Biochemist: The target is the pre-rRNA-processing protein PNO1 from Hamiltosporidium: MESQEIKSVKIPFYKHNLIKKEWFKIYTPIVNHCYLQLRMNLATHSIDLRATPHTKDLSVLTRVEQYINSIIIGFNPEDIVDMLSDSNIYYDSFNFSEVKTLKNEHLPRAIGRVVGREGKTKKAIELATKTKILVMDSNVHIIGRSEGIEIAKDSICRLIMGSQPGKIYNRLRIISSKLKDKHFGFEIIKNDKN

The starting binder is a nanobody, numbered sequentially rather than by an antibody scheme: QVQLVESGGGLVQAGDSLRVSCAGSGFDLDKYAMGWFRQAPGKEREFVASIFDDDGISYADSVRGRFTISRDNAESMMYLQMNSLKPEDTAVYYCAALEILEDGGYLPVAEVYWGQGTQVTVSS

Where do they meet?

Structural biologist: The site includes a helical stretch of the target bearing Lys20, Trp23, Phe24, Lys25 and Tyr27, and strand residues such as Gln37, Arg39 and Arg50. The binder's CDR2 and framework mainly face the helical part, while CDR3 reaches both. All structures and outcomes here are computed, not measured.

Biochemist: What does the first trial, L98P, do?

Structural biologist: Leu98, in CDR3, rests against the target's Phe24 and Tyr27. Proline is expected to reduce affinity. No reliable binding arrangement emerges, perhaps because proline shortens the side chain and constrains the backbone.

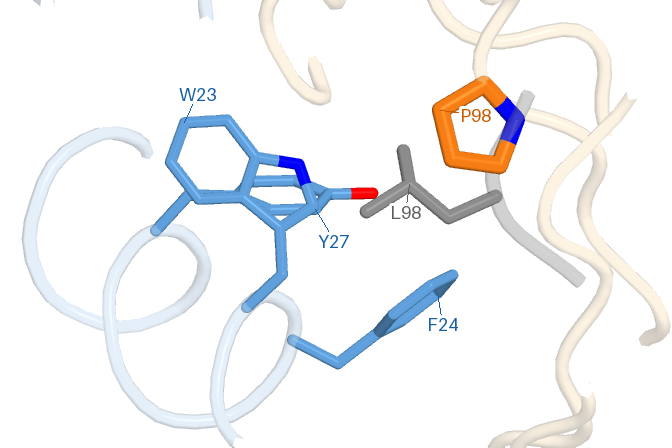
L98P near target Trp23, Phe24 and Tyr27, with the old side chain gray, the new one orange and target residues blue. Only one of the repeated predictions is pictured each time, with dashes for its possible hydrogen bonds; the text counts only contacts that most of the models share.

Biochemist: And I57A with Y106W?

Structural biologist: Ile57, in CDR2, grazes target Lys21, while Tyr106, in CDR3, meets target Ile6, Arg39 and Arg50. A large enhancement of affinity is expected, making this the current lead. Ala57 remains peripheral, but Trp106 keeps tyrosine's partners and adds target Gln37, Leu38, Asp48 and Leu49. The broader ring plausibly covers the strands better, though neither substitution is tested alone.

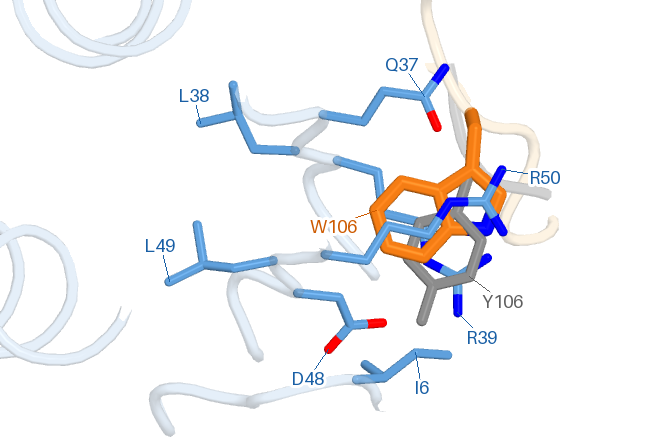
Y106W with target Ile6, Gln37, Leu38, Arg39, Asp48, Leu49 and Arg50.

Biochemist: What about A57G, L98R and I100V?

Structural biologist: Ala57 skims target Lys21. In CDR3, Leu98 now contacts target Trp23, Phe24 and Tyr27, and Ile100 touches Trp23. This set is expected to reduce affinity sharply, and its placement is uncertain. Burying arginine's charge among aromatic rings could be costly, but the other substitutions may contribute.

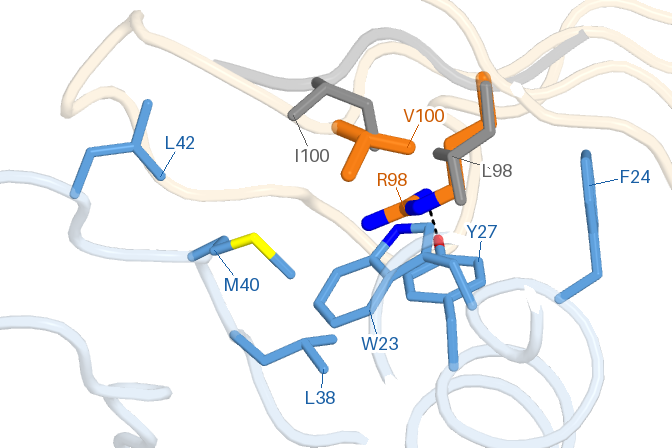
L98R and I100V near target Trp23, Phe24 and Tyr27.

Biochemist: How do F52E and G104E fare?

Structural biologist: Phe52, in CDR2, lies against target Lys20, and the backbone of Gly104, in CDR3, hydrogen-bonds to target Arg39. The pair is expected to reduce affinity greatly. Neither glutamate can be placed reliably, so nearby positive charge apparently isn't enough.

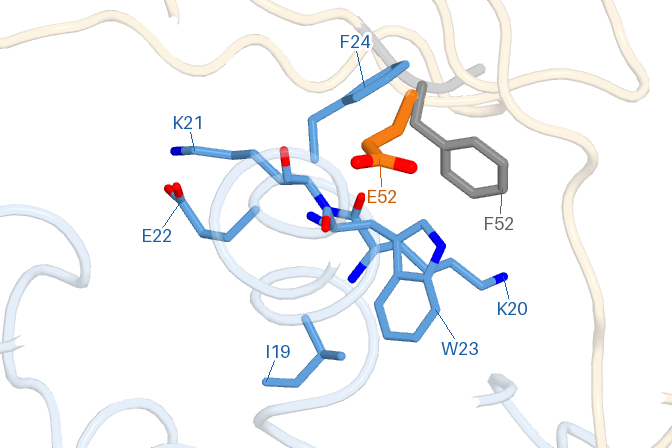
F52E laid onto the earlier design's pose, near target Lys20, Lys21 and Phe24.

Biochemist: And F52E alone?

Structural biologist: That replaces only the ring against target Lys20. Again a steep reduction in affinity is expected, with no dependable model of the complex. Lysine has a long hydrocarbon stem, which phenylalanine probably covers better than glutamate can.

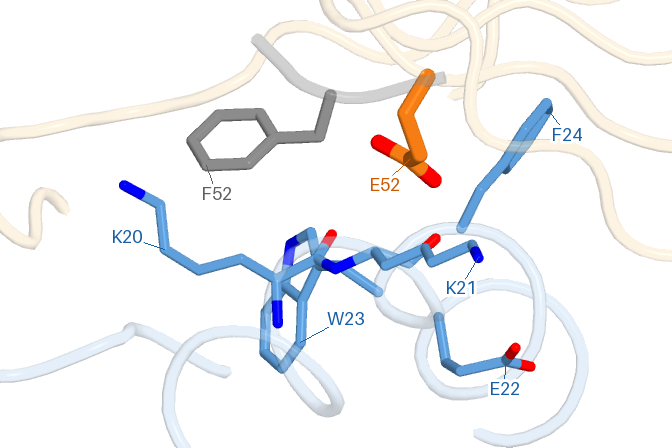
F52E beside target Lys20 through Phe24.

Biochemist: What happens with S50W, S58N and I100F?

Structural biologist: In CDR2, Ser50 touches target Phe24, while Ser58 contacts target Lys21 and hydrogen-bonds to Glu22 and Lys25. Ile100 meets target Trp23. Together the substitutions are expected to reduce affinity severely. The complex is poorly defined; crowding at position 50 or lost hydrogen bonds at 58 are possible causes.

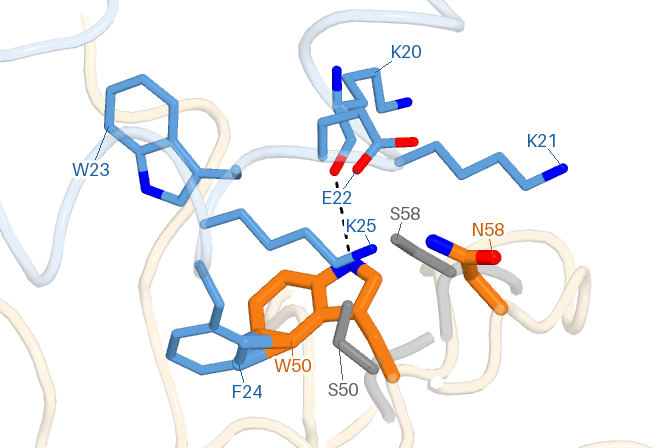
S58N and S50W along target Lys20 through Lys25.

Biochemist: What does L107N do?

Structural biologist: In the current lead, CDR3's Leu107 leans on target Tyr27. Asparagine is expected to reduce affinity. It loses that contact and only brushes target Gln37, suggesting that a small polar amide replaces leucine's hydrophobic surface poorly.

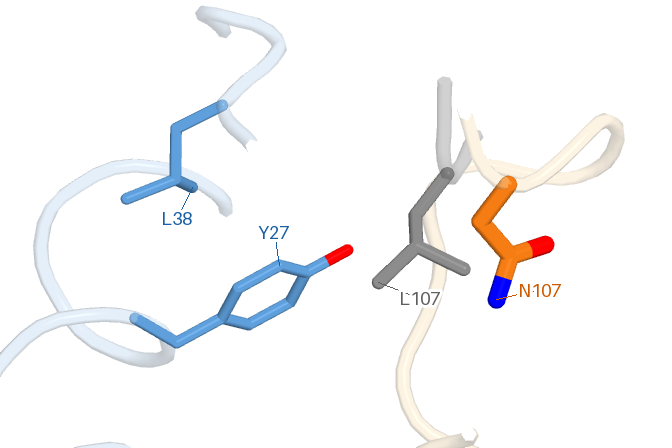
L107N with target Tyr27 and Leu38.

Biochemist: And I100N?

Structural biologist: Ile100 sits against target Trp23. Here the expected reduction in affinity is large. No convincing complex forms in the model, probably because the tryptophan favors a nonpolar neighbor.

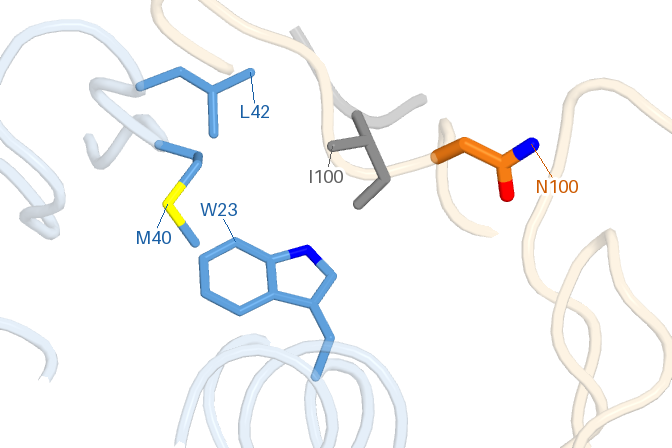
I100N near target Trp23, Met40 and Leu42.

Biochemist: How about S58Q with A97I?

Structural biologist: Ser58 hydrogen-bonds to target Glu22 and Lys25, and Ala97, in CDR3, hardly reaches target Phe24. These substitutions are expected to reduce affinity considerably, leaving the binder's position unresolved. Both add bulk, and glutamine may be too long to reproduce serine's bonds.

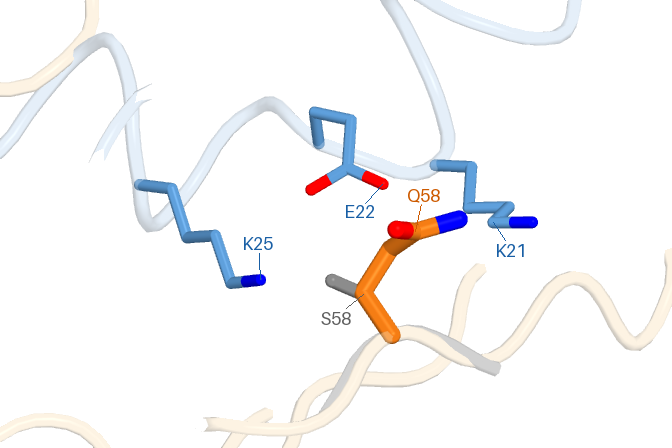
S58Q laid onto the earlier design's pose, with target Lys21, Glu22 and Lys25.

Biochemist: What of S50G, L101A and G105D?

Structural biologist: Ser50 contacts target Phe24, while CDR3's Leu101 and Gly105 lightly touch target Met40 and Arg39, respectively. A major reduction in affinity is expected, with no trustworthy arrangement. Those modest contacts don't explain it, though exchanging glycines could alter backbone shape.

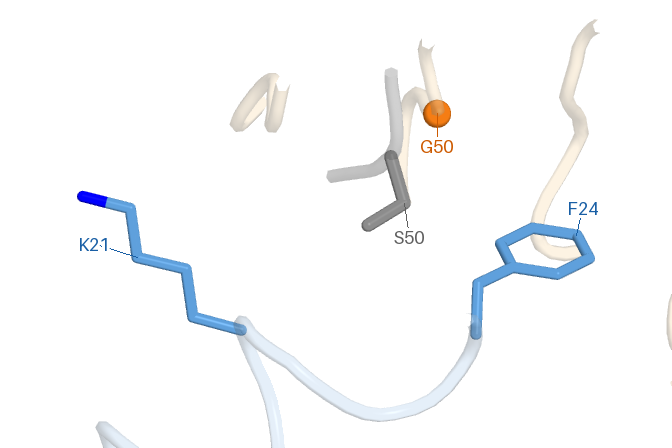
S50G near target Lys21 and Phe24.

Biochemist: And I100F by itself?

Structural biologist: Isoleucine's partner is target Trp23. The substitution is expected to enhance affinity, and it joins the current lead. Phe100 keeps Trp23 and reaches target His16, Ile19, Lys20 and Met40, while the backbone of the binder's Glu99 gains a hydrogen bond to Trp23. The ring seems to fill a largely nonpolar recess, so the earlier result with S50W and S58N probably stems from one or both of those.

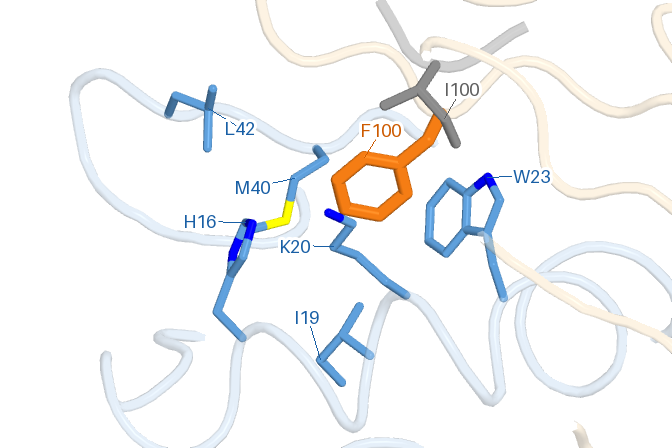
I100F among target His16, Ile19, Lys20, Trp23, Met40 and Leu42.

Biochemist: What about G56D, L101Y and V109P?

Structural biologist: Gly56, in CDR2, grazes target Lys21. Leu101 now shares a backbone hydrogen bond with target Met40, and Val109, in CDR3, skims target Tyr27. Affinity is expected to stay about the same, so the current lead stands. Asp56 stays peripheral, Tyr101 contacts target Leu42 and hydrogen-bonds to Lys20, and Pro109 meets target Gln37. Losses may offset this, including the binder's Asp61 bond to target Asn76 and its Trp106 contact with target Ile6.

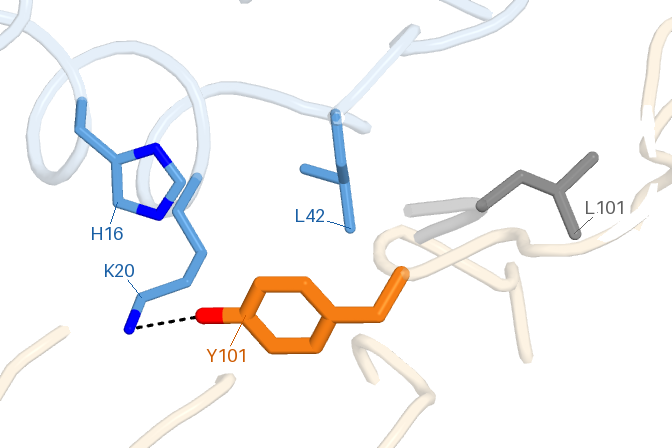
L101Y with target His16, Lys20 and Leu42.

Biochemist: How do Y59W, A96I and F100W compare?

Structural biologist: Tyr59, in CDR2, bonds through its backbone to target Lys25; Ala96, in CDR3, touches target Phe24; and Phe100 occupies its recess. The combination is expected to reduce affinity markedly. Most contacts persist, although Trp100 loses target His16 and the binder's Phe37 gains target Thr28. Excess bulk is plausible, but the contacts leave the size of the effect unexplained.

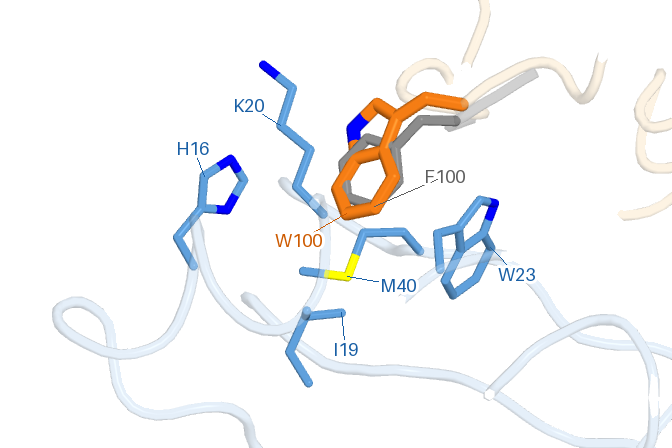
F100W with target His16, Ile19, Lys20, Trp23 and Met40.

Biochemist: And L98V?

Structural biologist: Leu98 spans target Trp23, Phe24 and Tyr27. Valine is expected to reduce affinity substantially. It misses Trp23, and the binder's Asp61 loses side-on contact with target Glu78; a new salt bridge from binder Glu102 to target Lys20 apparently cannot compensate. Considering proline and arginine too, this position seems to need both leucine's reach and its nonpolar character.

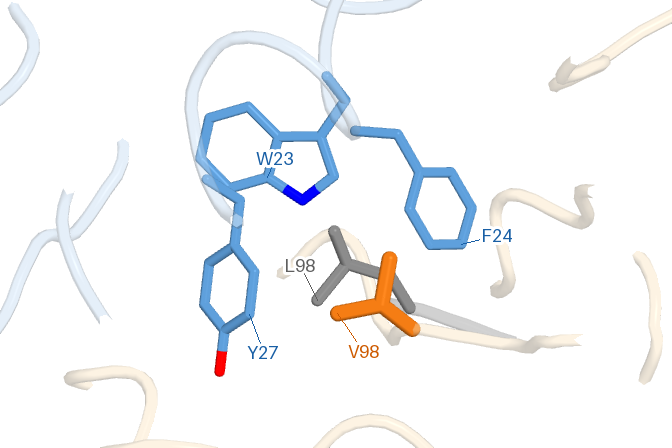
L98V against target Trp23, Phe24 and Tyr27.

Biochemist: What happens with L101Y, P108G and V109P?

Structural biologist: Leu101 has its backbone bond to target Met40, CDR3's Pro108 has no consistent partner, and Val109 brushes target Tyr27. This trio is expected to enhance affinity and becomes the current lead. Tyr101 meets target Leu42, Gly108's backbone hydrogen-bonds to target Tyr27, and Pro109 rests on target Val31. The binder's Ala33 and Leu107 also reach target Trp23, and its Glu44 bonds to target His33. Glycine may let the loop settle closer, but the earlier trio also differs in carrying G56D, so P108G isn't isolated.

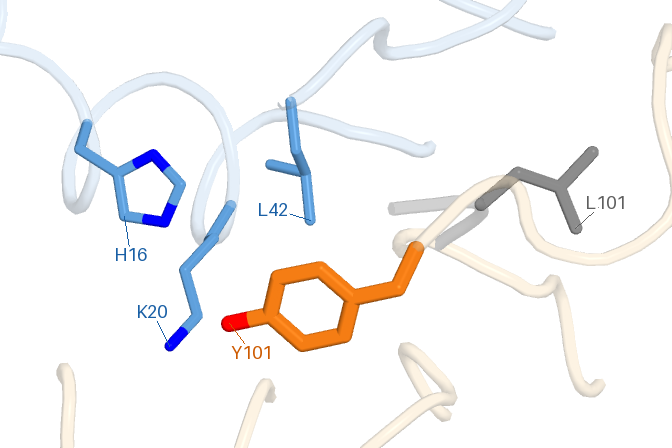
L101Y near target His16, Lys20 and Leu42.

Biochemist: And F100L with V112F?

Structural biologist: Phe100 fills the recess beside target Trp23, and Val112, in CDR3, contacts target Tyr27. A large reduction in affinity is expected. Phe112 adds target Phe24, but Leu100 retains only target Lys20 and Trp23. The Ala33 and Glu44 contacts just gained disappear, as does a salt bridge from binder Asp53 to target Lys20. An underfilled recess could explain this, as could crowding by Phe112.

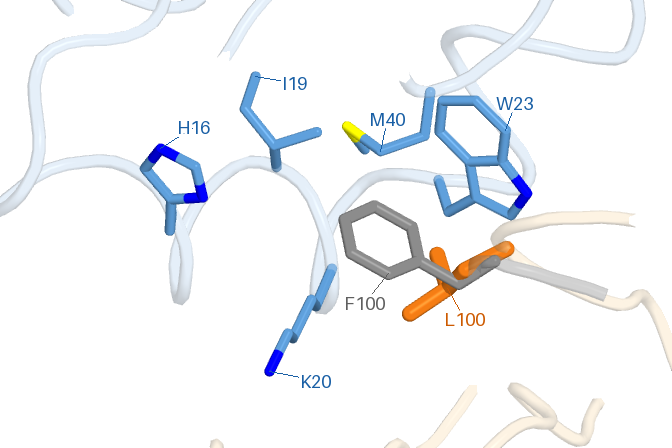
F100L with target His16, Ile19, Lys20, Trp23 and Met40.

Biochemist: Which design comes out best overall?

Structural biologist: The one carrying I57A, I100F, L101Y, Y106W, P108G and V109P. Its interface is modelled with confidence, and it is expected to enhance affinity greatly over the start.

Its sequence is: QVQLVESGGGLVQAGDSLRVSCAGSGFDLDKYAMGWFRQAPGKEREFVASIFDDDGASYADSVRGRFTISRDNAESMMYLQMNSLKPEDTAVYYCAALEFYEDGGWLGPAEVYWGQGTQVTVSS

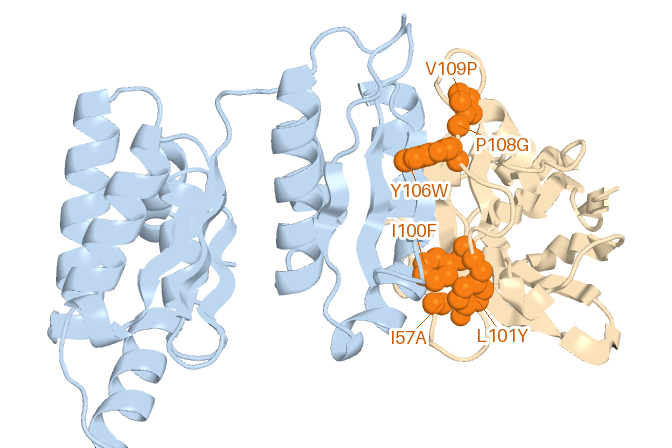
The whole final complex, with the target pale blue, the binder pale orange and side chains that differ from the start as orange spheres.

Biochemist: So what does this target want from a binder?

Structural biologist: The predictions favor well-fitted hydrophobic side chains around the target's Trp23, Phe24 and Tyr27: leucine at binder positions 98 and 107, and phenylalanine at 100, reaching toward target Ile19 and Met40. They also favor phenylalanine at 52 against target Lys20 and, with less direct evidence, tryptophan at 106 across the strands. The binder's Ser58 supplies hydrogen bonds to target Glu22 and Lys25, while Tyr101, Gly108 and Pro109 are favored as a set.

They argue against shortening Leu98, putting asparagine at 100 or 107, or trading Phe52 for glutamate merely because a lysine is near. Added bulk at 50, 58, 96, 97 or 112 also looks risky, though it is seen only alongside other substitutions.